The target is an SRPBCC family protein from Streptosporangiales.

Target sequence: MRLLRGRVPSGLALQRGERPLASAPTRGGSHVVATTTALHLPTESGGFTRLPWEHVDQASWKDGWLHVHETSGGAEHHVRLTDPGSVPETVRERVTSTIAVSHHAKLPGGAKVRIAGRRPASGGDVRWSFVFDAGLDPDDPGLRAQAEQALQDLRRQTGL

Starting nanobody, numbered sequentially along the chain: QVQLVESGGGLVQTGDSLRLSCAASGRTSRIFAMGWFRQAPGKERELVAAINWGNGRTYYADFAKGRFTISRDNAKNMLYLRMSSLKPEDTAVYYCAATEDTTGPRNIEAYDYWGQGTQVTVSS

Computed backbone of the complex, before any changes:
């Protein structure tokens, strides 16, 4: 069942001022709900997890699957949507709209990182995250220290 | 692209125990969860138990709680179901299944990969 505007599934908690924009049924009777400020995904325990849009690094739609990758080494979500409605387009637009800065940097040891600055859809300061190339450990203290220095330089240059 | 092969079914008596095994092969790296389902003649296929493949969190149908234990061996790509205190109503074909869907370890519709099934028959 596709949700009507202003109607939410049982167990979904919206914040004040948060409005649904698109929804789609998942297999088994739950829903994915995209709102003005967040993506709500069903959890394996039967409730919802709320991902503010600025916490989403990448999302893609392929072969009936919505793939969502959280920032900073966060969780990956793979959700089958047989009747996706406008959810894939809405997710792409909302995630892209958070981007204030996306900068590729080469760190002293040759490692590459993308430094992303995202503005919360709910308002507030830019949230910074790092996306390291595949094969690098995002929790490596040396790599993180180098990335933090590159971030400091970028913030000086951009005034963010 | 995931193949699942069950074993361990058979004929047992009320009160007996039985251990089912499922060998997973092929492209197993994307498996999020595996589960055991059963189907008695004339009934719908139903969840028995499921396990999150990465972290080992388990889920059980009410009829299975306290009697059945699901477990996994990630190194061997094996799923197990230990059934104890078996009853005639546990008679069914038991299926091993796998899903890549992160929203549905308990949801039969999320499972795309299925074994052929193994018969368990519990006599009075």
């Amino acid at each position: 069942m596709r949700l009507l505007r202003g109607r939410v599934p049982s167990g979904l908690a919206l914040q004040r001022g948060e409005r649904p924009l698109a929804s789609a049924p998942t297999r088994g009777g739950s829903h994915v709900v995209a709102t003005t400020t967040a993506l709500h995904l069903p959890t394996e325990s039967g409730g919802f997890t709320r991902l503010p849009w600025e916490h989403v690094d990448q999302a893609s739609w392929k072969d009936g699957w919505l793939h969502v990758h959280e920032t900073s080494g966060g969780a990956e979500h793979h959700v089958r949507l047989t009747d996706p409605g406008s959810v894939p387009e809405t997710v792409r637009e909302r995630v892209t709209s958070t981007i204030a800065v996306s900068h590729h940097a080469k760190l002293p040891g040759g490692a590459k990182v993308r430094i992303a600055g995202r503005r919360p859809a709910s308002g507030g300061d830019v949230r910074w995250s790092f996306v390291f190339d595949a094969g690098l450990d995002p929790d490596d203290p040396g790599l993180r220290a180098q990335a933090e220095q590159a971030l400091q330089d970028l913030r000086r240059q951009t005034g963010l | 692209q995931v193949q699942l092969v069950e074993s361990g079914g058979g004929l047992v008596q009320t009160g007996d125990s039985l251990r089912l095994s499922c060998a997973a092969s092929g492209r197993t790296s994307r498996i999020f969860a595996m589960g055991w389902f059963r189907q008695a003649p004339g009934k719908e296929r139903e969840l028995v138990a499921a396990i999150n493949w990465g972290n080992g969190r388990t889920y059980y149908a009410d009829f299975a709680k306290g009697r059945f234990t699901i477990s996994r061996d990630n190194a061997k790509n094996m799923l197990y179901l230990r059934m104890s205190s078996l009853k005639p109503e546990d008679t069914a074909v038991y299926y091993c299944a796998a899903t890549e869907d992160t929203t549905g370890p308990r949801n039969i519709e999320a499972y795309d990969y299925w074994g052929q099934g193994t018969q368990v028959t519990v006599s009075s």

All structures and binding effects here are computed, not measured.

## Round 1: R57H/E100D

Q: Is the binder variant R57H/E100D predicted to improve on the starting design?

A: No, it is a large step backward. Binder R57, in CDR2, only grazes target S45, and E100, in CDR3, only grazes target W65 and H78. The variant cannot be placed reliably, and such faint contacts do not explain why.

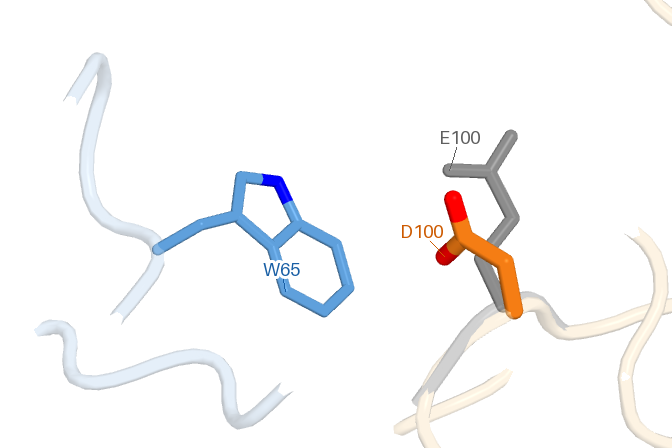
E100D overlaid on the earlier pose near target W65, with the old side chain gray, the new one orange and target residues blue. These views use one predicted model apiece and draw its polar contacts as dashes; the description keeps to bonds found in a majority of the models.

## Round 2: N55I

Q: How would you describe the predicted impact of N55I on binding?

A: Strongly negative, most likely. CDR2 residue N55 brushes target E44, and with isoleucine no dependable pose emerges. A branched hydrocarbon may be a poor neighbor for that carboxylate.

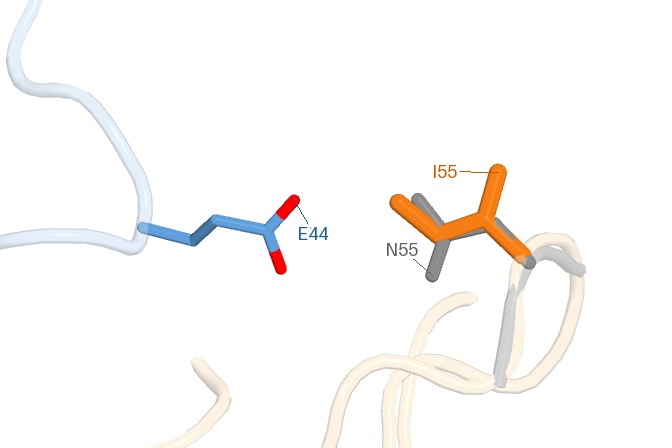
N55I overlaid on the earlier pose beside target E44.

## Round 3: F32G/T102F

Q: Is F32G/T102F predicted to be affinity-enhancing, affinity-reducing or neutral?

A: Sharply affinity-reducing. F32, in CDR1, rests against target E44. T102, in CDR3, lies along target H77 and H78, hydrogen-bonding to the H78 backbone through its own backbone and its hydroxyl. Glycine removes the ring and phenylalanine the hydroxyl; either could be why the pose becomes uncertain.

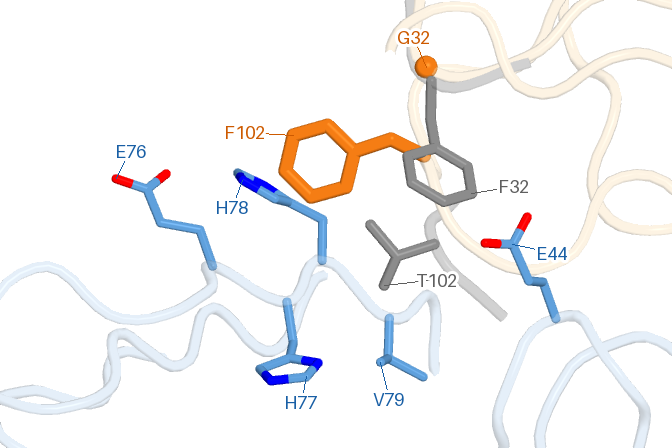
F32G/T102F overlaid on the earlier pose near target E44, H77 and H78.

## Round 4: R30H/D101Y

Q: For predicted binding, is R30H/D101Y an upgrade or a downgrade?

A: A major downgrade. R30, in CDR1, has no lasting contact, while D101, in CDR3, leans on target W65 and hydrogen-bonds to the target R80 backbone. The variant has no trustworthy pose. Tyrosine may be too bulky here, though R30H could contribute.

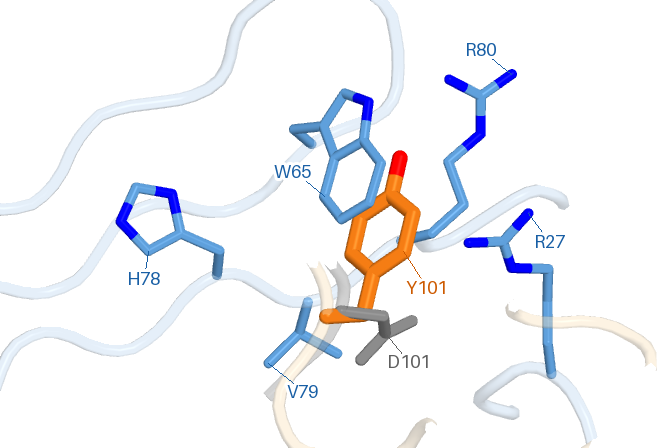
D101Y overlaid on the earlier pose near target R27, W65 and R80.

## Round 5: T103Y/N107E

Q: Is T103Y/N107E expected to let the binder engage the target more strongly?

A: No, far less strongly. In CDR3, T103 sits against target P42 and V79, and N107 against target G28. No clear pose remains. A large ring may crowd the first site, or a negative charge may suit the second poorly.

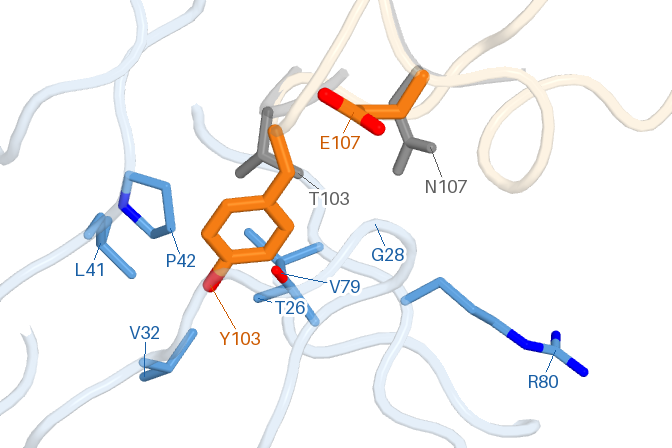
T103Y/N107E overlaid on the earlier pose near target G28, P42 and V79.

## Round 6: T102D/E109Y

Q: Does T102D/E109Y come out ahead in the predictions?

A: No, it falls far behind. Aspartate replaces the hydroxyl that bonds to the target H78 backbone, and tyrosine replaces a CDR3 glutamate lying against target R27. The pose is again unresolved. Both variants at 102 fare badly, but each carries a second mutation.

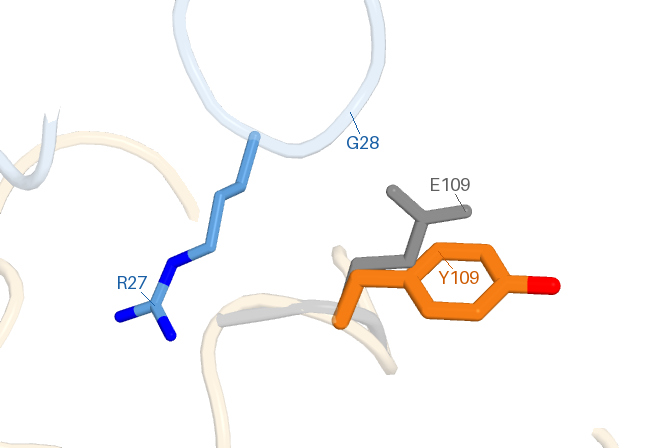
E109Y overlaid on the earlier pose near target R27 and G28.

## Round 7: D101G/N107D

Q: What impact is D101G/N107D predicted to have on binding?

A: A heavily negative one, most likely. Glycine removes the side chain that meets target W65 and R80, and aspartate brings a charge to target G28. Either might explain why the binder finds no convincing placement.

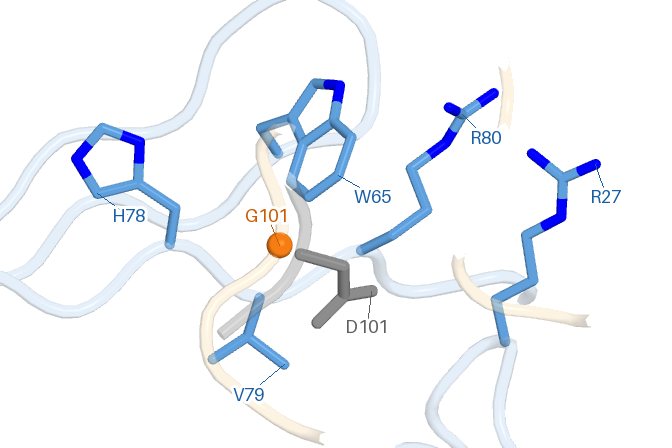
D101G with target R27, W65 and R80.

## Round 8: E100D/T103N

Q: How would you classify the predicted effect of E100D/T103N on affinity?

A: Greatly affinity-reducing, with no reliable pose. Binder residue 100 has little contact to lose, while asparagine at 103 offers a polar amide to nonpolar target P42 and V79. That mismatch is plausible, but E100D also features in round 1's loss.

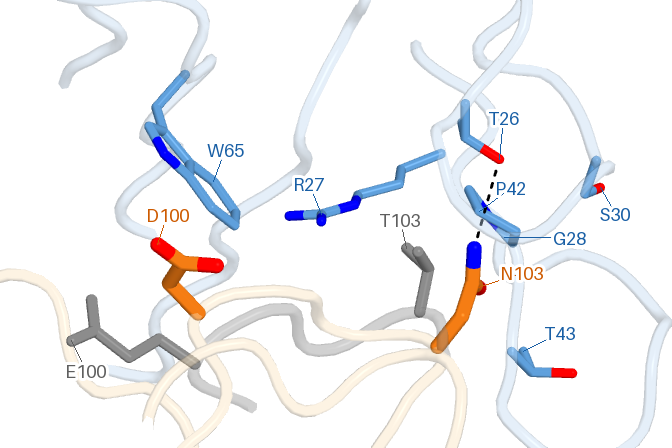
E100D/T103N with target P42, T43 and W65.

## Round 9: R30S/N55D

Q: Is R30S/N55D a predicted upgrade or downgrade?

A: A steep downgrade. Binder R30 makes no regular contact, and N55 lies just within reach of target E44. The variant's pose is uncertain. Aspartate could repel E44, and both mutations make the binder more negative.

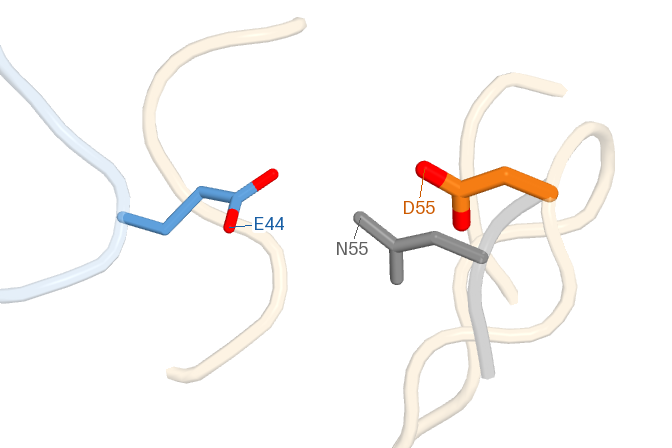
N55D beside target E44.

## Round 10: N55R/T103A

Q: Should we expect N55R/T103A to engage the target more strongly?

A: Yes, much more strongly, and it replaces the starting design as the current lead. Binder A103 keeps the contact with target P42 but gives up V79, while R55 holds no steady contact. A smaller residue may seat CDR3 better, or a positive charge may complement nearby target E44. The contacts do not settle which.

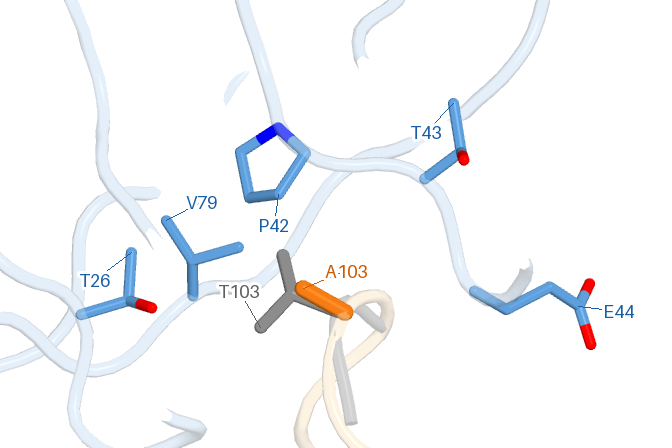
T103A with target P42 and V79.

## Round 11: R106Q

Q: Is R106Q predicted to improve on the current lead?

A: No, the two are roughly equal, and R106 stays. This CDR3 arginine hydrogen-bonds to the backbone of target S45; glutamine reaches the backbone of E44 instead. The positive charge appears dispensable here.

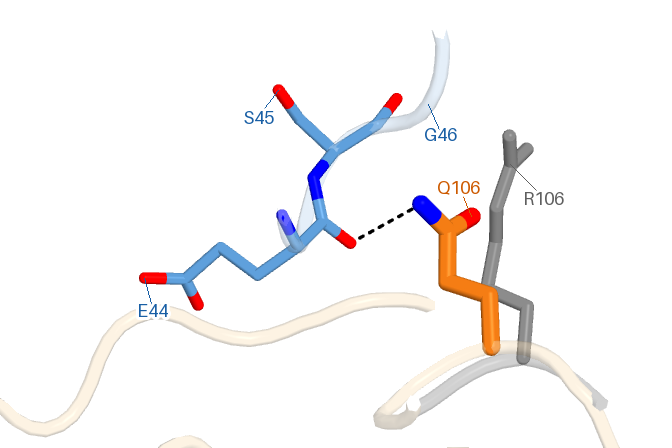
R106Q with target E44, S45 and G46.

## Round 12: E109R

Q: How does E109R affect predicted binding?

A: Positively, most likely, and it becomes the current lead. Either residue hydrogen-bonds to target R27 through its own backbone. Elsewhere, binder R55 gains a salt bridge with target E44. Favoring arginine next to another arginine is hard to explain by local charge, so the benefit may come from a shift in how the binder sits.

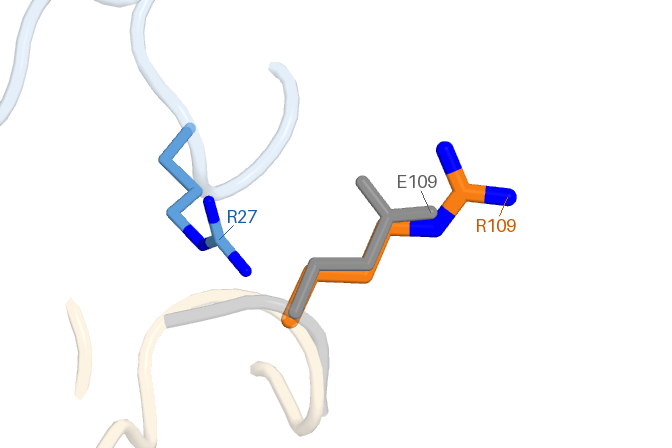
E109R beside target R27.

## Round 13: R55S/E100T

Q: Would the predictions call R55S/E100T affinity-enhancing, affinity-reducing or neutral?

A: Affinity-reducing. Serine gives up the salt bridge with target E44, while T100 keeps the backbone hydrogen bond that E100 now makes to target H78. Binder N107 gains a bond to the target G28 backbone. Losing touch with E44 is the likelier cause, though it is not isolated.

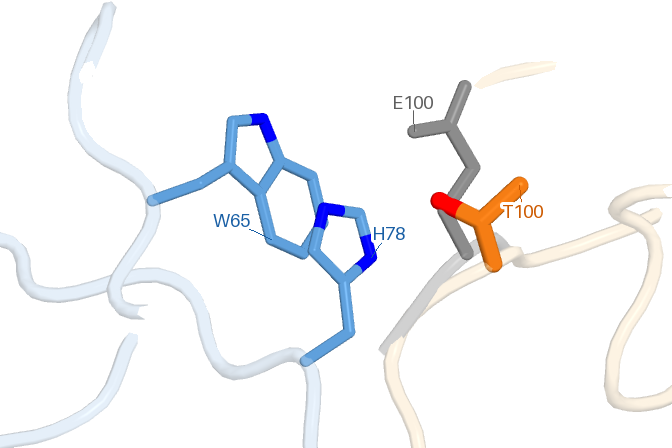
E100T with target W65 and H78.

## Round 14: N107V/A110N

Q: In the modelling, is N107V/A110N an upgrade or a downgrade?

A: An upgrade, and it is carried forward. V107 rests on target G28 as asparagine did. In CDR3, A110 only skims G28, whereas N110 bonds to the G28 backbone with its amide and to target R27 with its own backbone.

Binder D101 also gains a salt bridge with R27 and D112 settles against target W65, while E100 loses its bond to H78. A better fit around the R27 loop may explain the gain, which belongs to the pair.

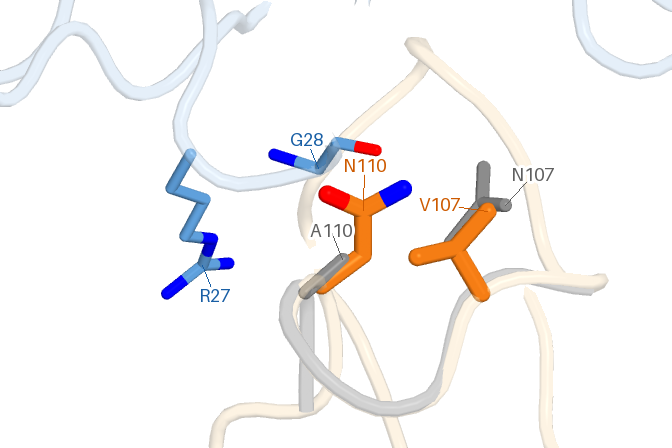
N107V/A110N with target R27 and G28.

## Round 15: R55H/Y59S

Q: Is R55H/Y59S predicted to engage the target more strongly?

A: No, about as strongly, so the current lead stands. H55 trades the salt bridge with target E44 for a hydrogen bond. In CDR2, S59 loses tyrosine's bond to E44, and elsewhere binder R106 lets go of target S45. E44 seems tolerant of changes among its partners.

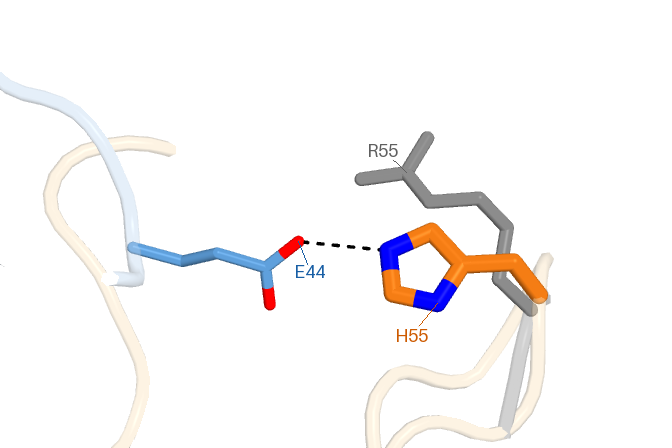
R55H beside target E44.

## Round 16: P105A/Y111S

Q: Is P105A/Y111S expected to improve on the current lead?

A: No, it is a big step backward. In CDR3, A105 loses proline's contact with target E44, while S111, like tyrosine, hardly reaches target R27. Binder Y59 loses its bond to E44, D101 its salt bridge to R27, and A103 its contact with P42.

Binder R106 now rests on target E44 and G46, and N110 on R27, evidently without compensating. Such scattered changes suggest that proline's rigidity, tyrosine's bulk or both help shape CDR3.

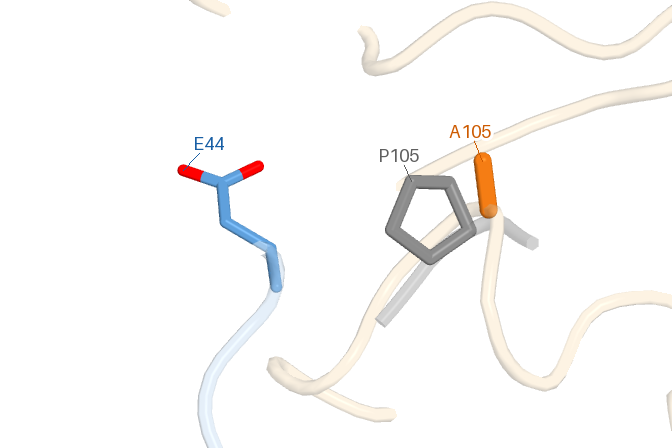
P105A beside target E44.

## Round 17: Y59H/R106L

Q: What is the predicted impact of Y59H/R106L?

A: Negligible, most likely, and neither mutation is kept. H59 touches target E44 and L106 touches target S45, each replacing a hydrogen bond with simple packing. Binder R55's salt bridge and R109's backbone bond to target R27 also disappear, so none of these links seems essential.

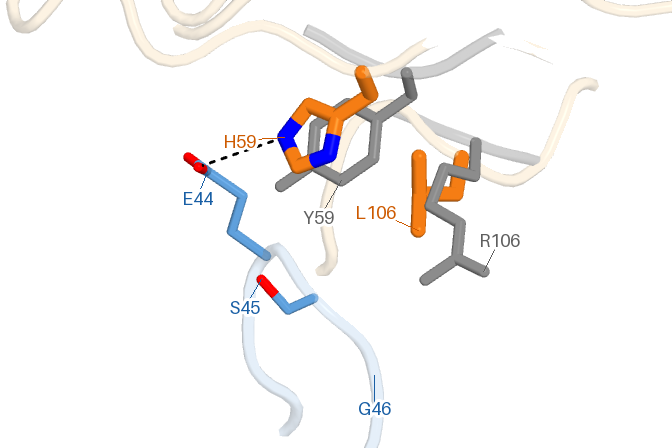
Y59H/R106L with target E44, S45 and G46.

## Round 18: D101I/V107D

Q: Where does D101I/V107D fall in predicted affinity: enhancing, reducing or neutral?

A: Strongly affinity-reducing. I101 packs against target W65 and R80 but cannot make aspartate's salt bridge to R27 or its bond to the R80 backbone. D107 still touches target G28. Binder R55, R106 and N110 also lose links to target E44, S45 and R27, respectively. The missing carboxylate at 101 is a plausible cause, but so is the added one at 107.

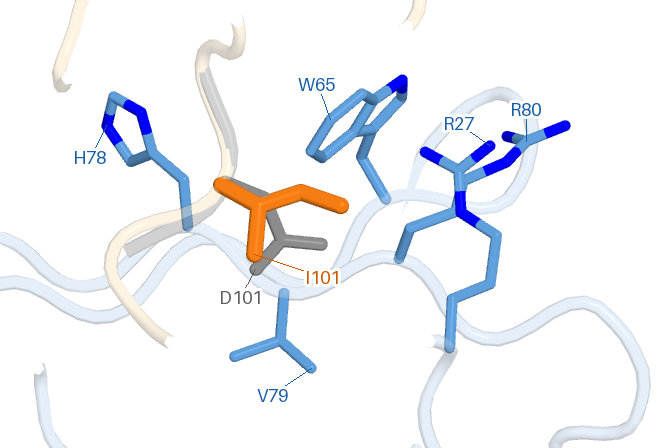
D101I with target R27, W65 and R80.

## What the target wants

The best design comes from round 14, carries N55R/T103A/N107V/E109R/A110N, and is predicted to bind far better than the start, with a confidently modelled interface.

Final sequence: QVQLVESGGGLVQTGDSLRLSCAASGRTSRIFAMGWFRQAPGKERELVAAINWGRGRTYYADFAKGRFTISRDNAKNMLYLRMSSLKPEDTAVYYCAATEDTAGPRVIRNYDYWGQGTQVTVSS

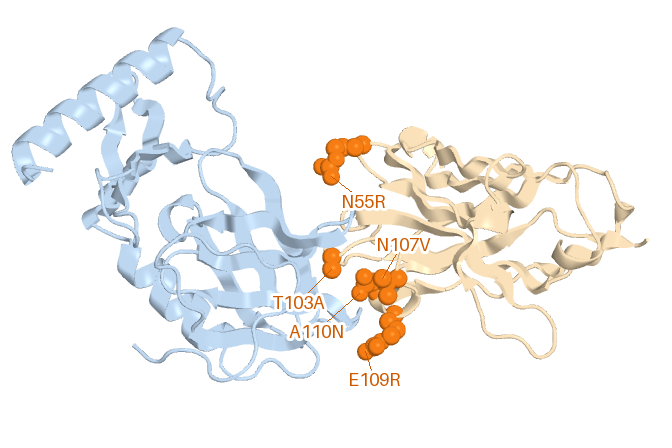
The final complex, with the target pale blue, the binder pale orange and side chains that differ from the start as orange spheres.

The predictions favor a CDR3 that bonds to the target's strands and wraps its R27 loop. Keep binder D101 and D112, acids that pair with target R27 and rest on W65, and T102, whose hydroxyl and backbone engage target H78. Binder R30 also bonds to H78 in this design. Small A103 suits target P42, while V107, R109 and the amide of N110 fit around target R27 and G28.

Around target E44, the predictions favor binder F32 and P105 for packing, N52 for hydrogen bonding, and a donor with some reach, arginine or histidine, at 55. Positions 59 and 106 appear more forgiving.

Avoid isoleucine at 55. On the weaker evidence of paired mutations, also avoid aspartate at 55 or 100, acids at 107, tyrosine or asparagine at 103, replacing D101 or T102, and trimming P105 and Y111 together.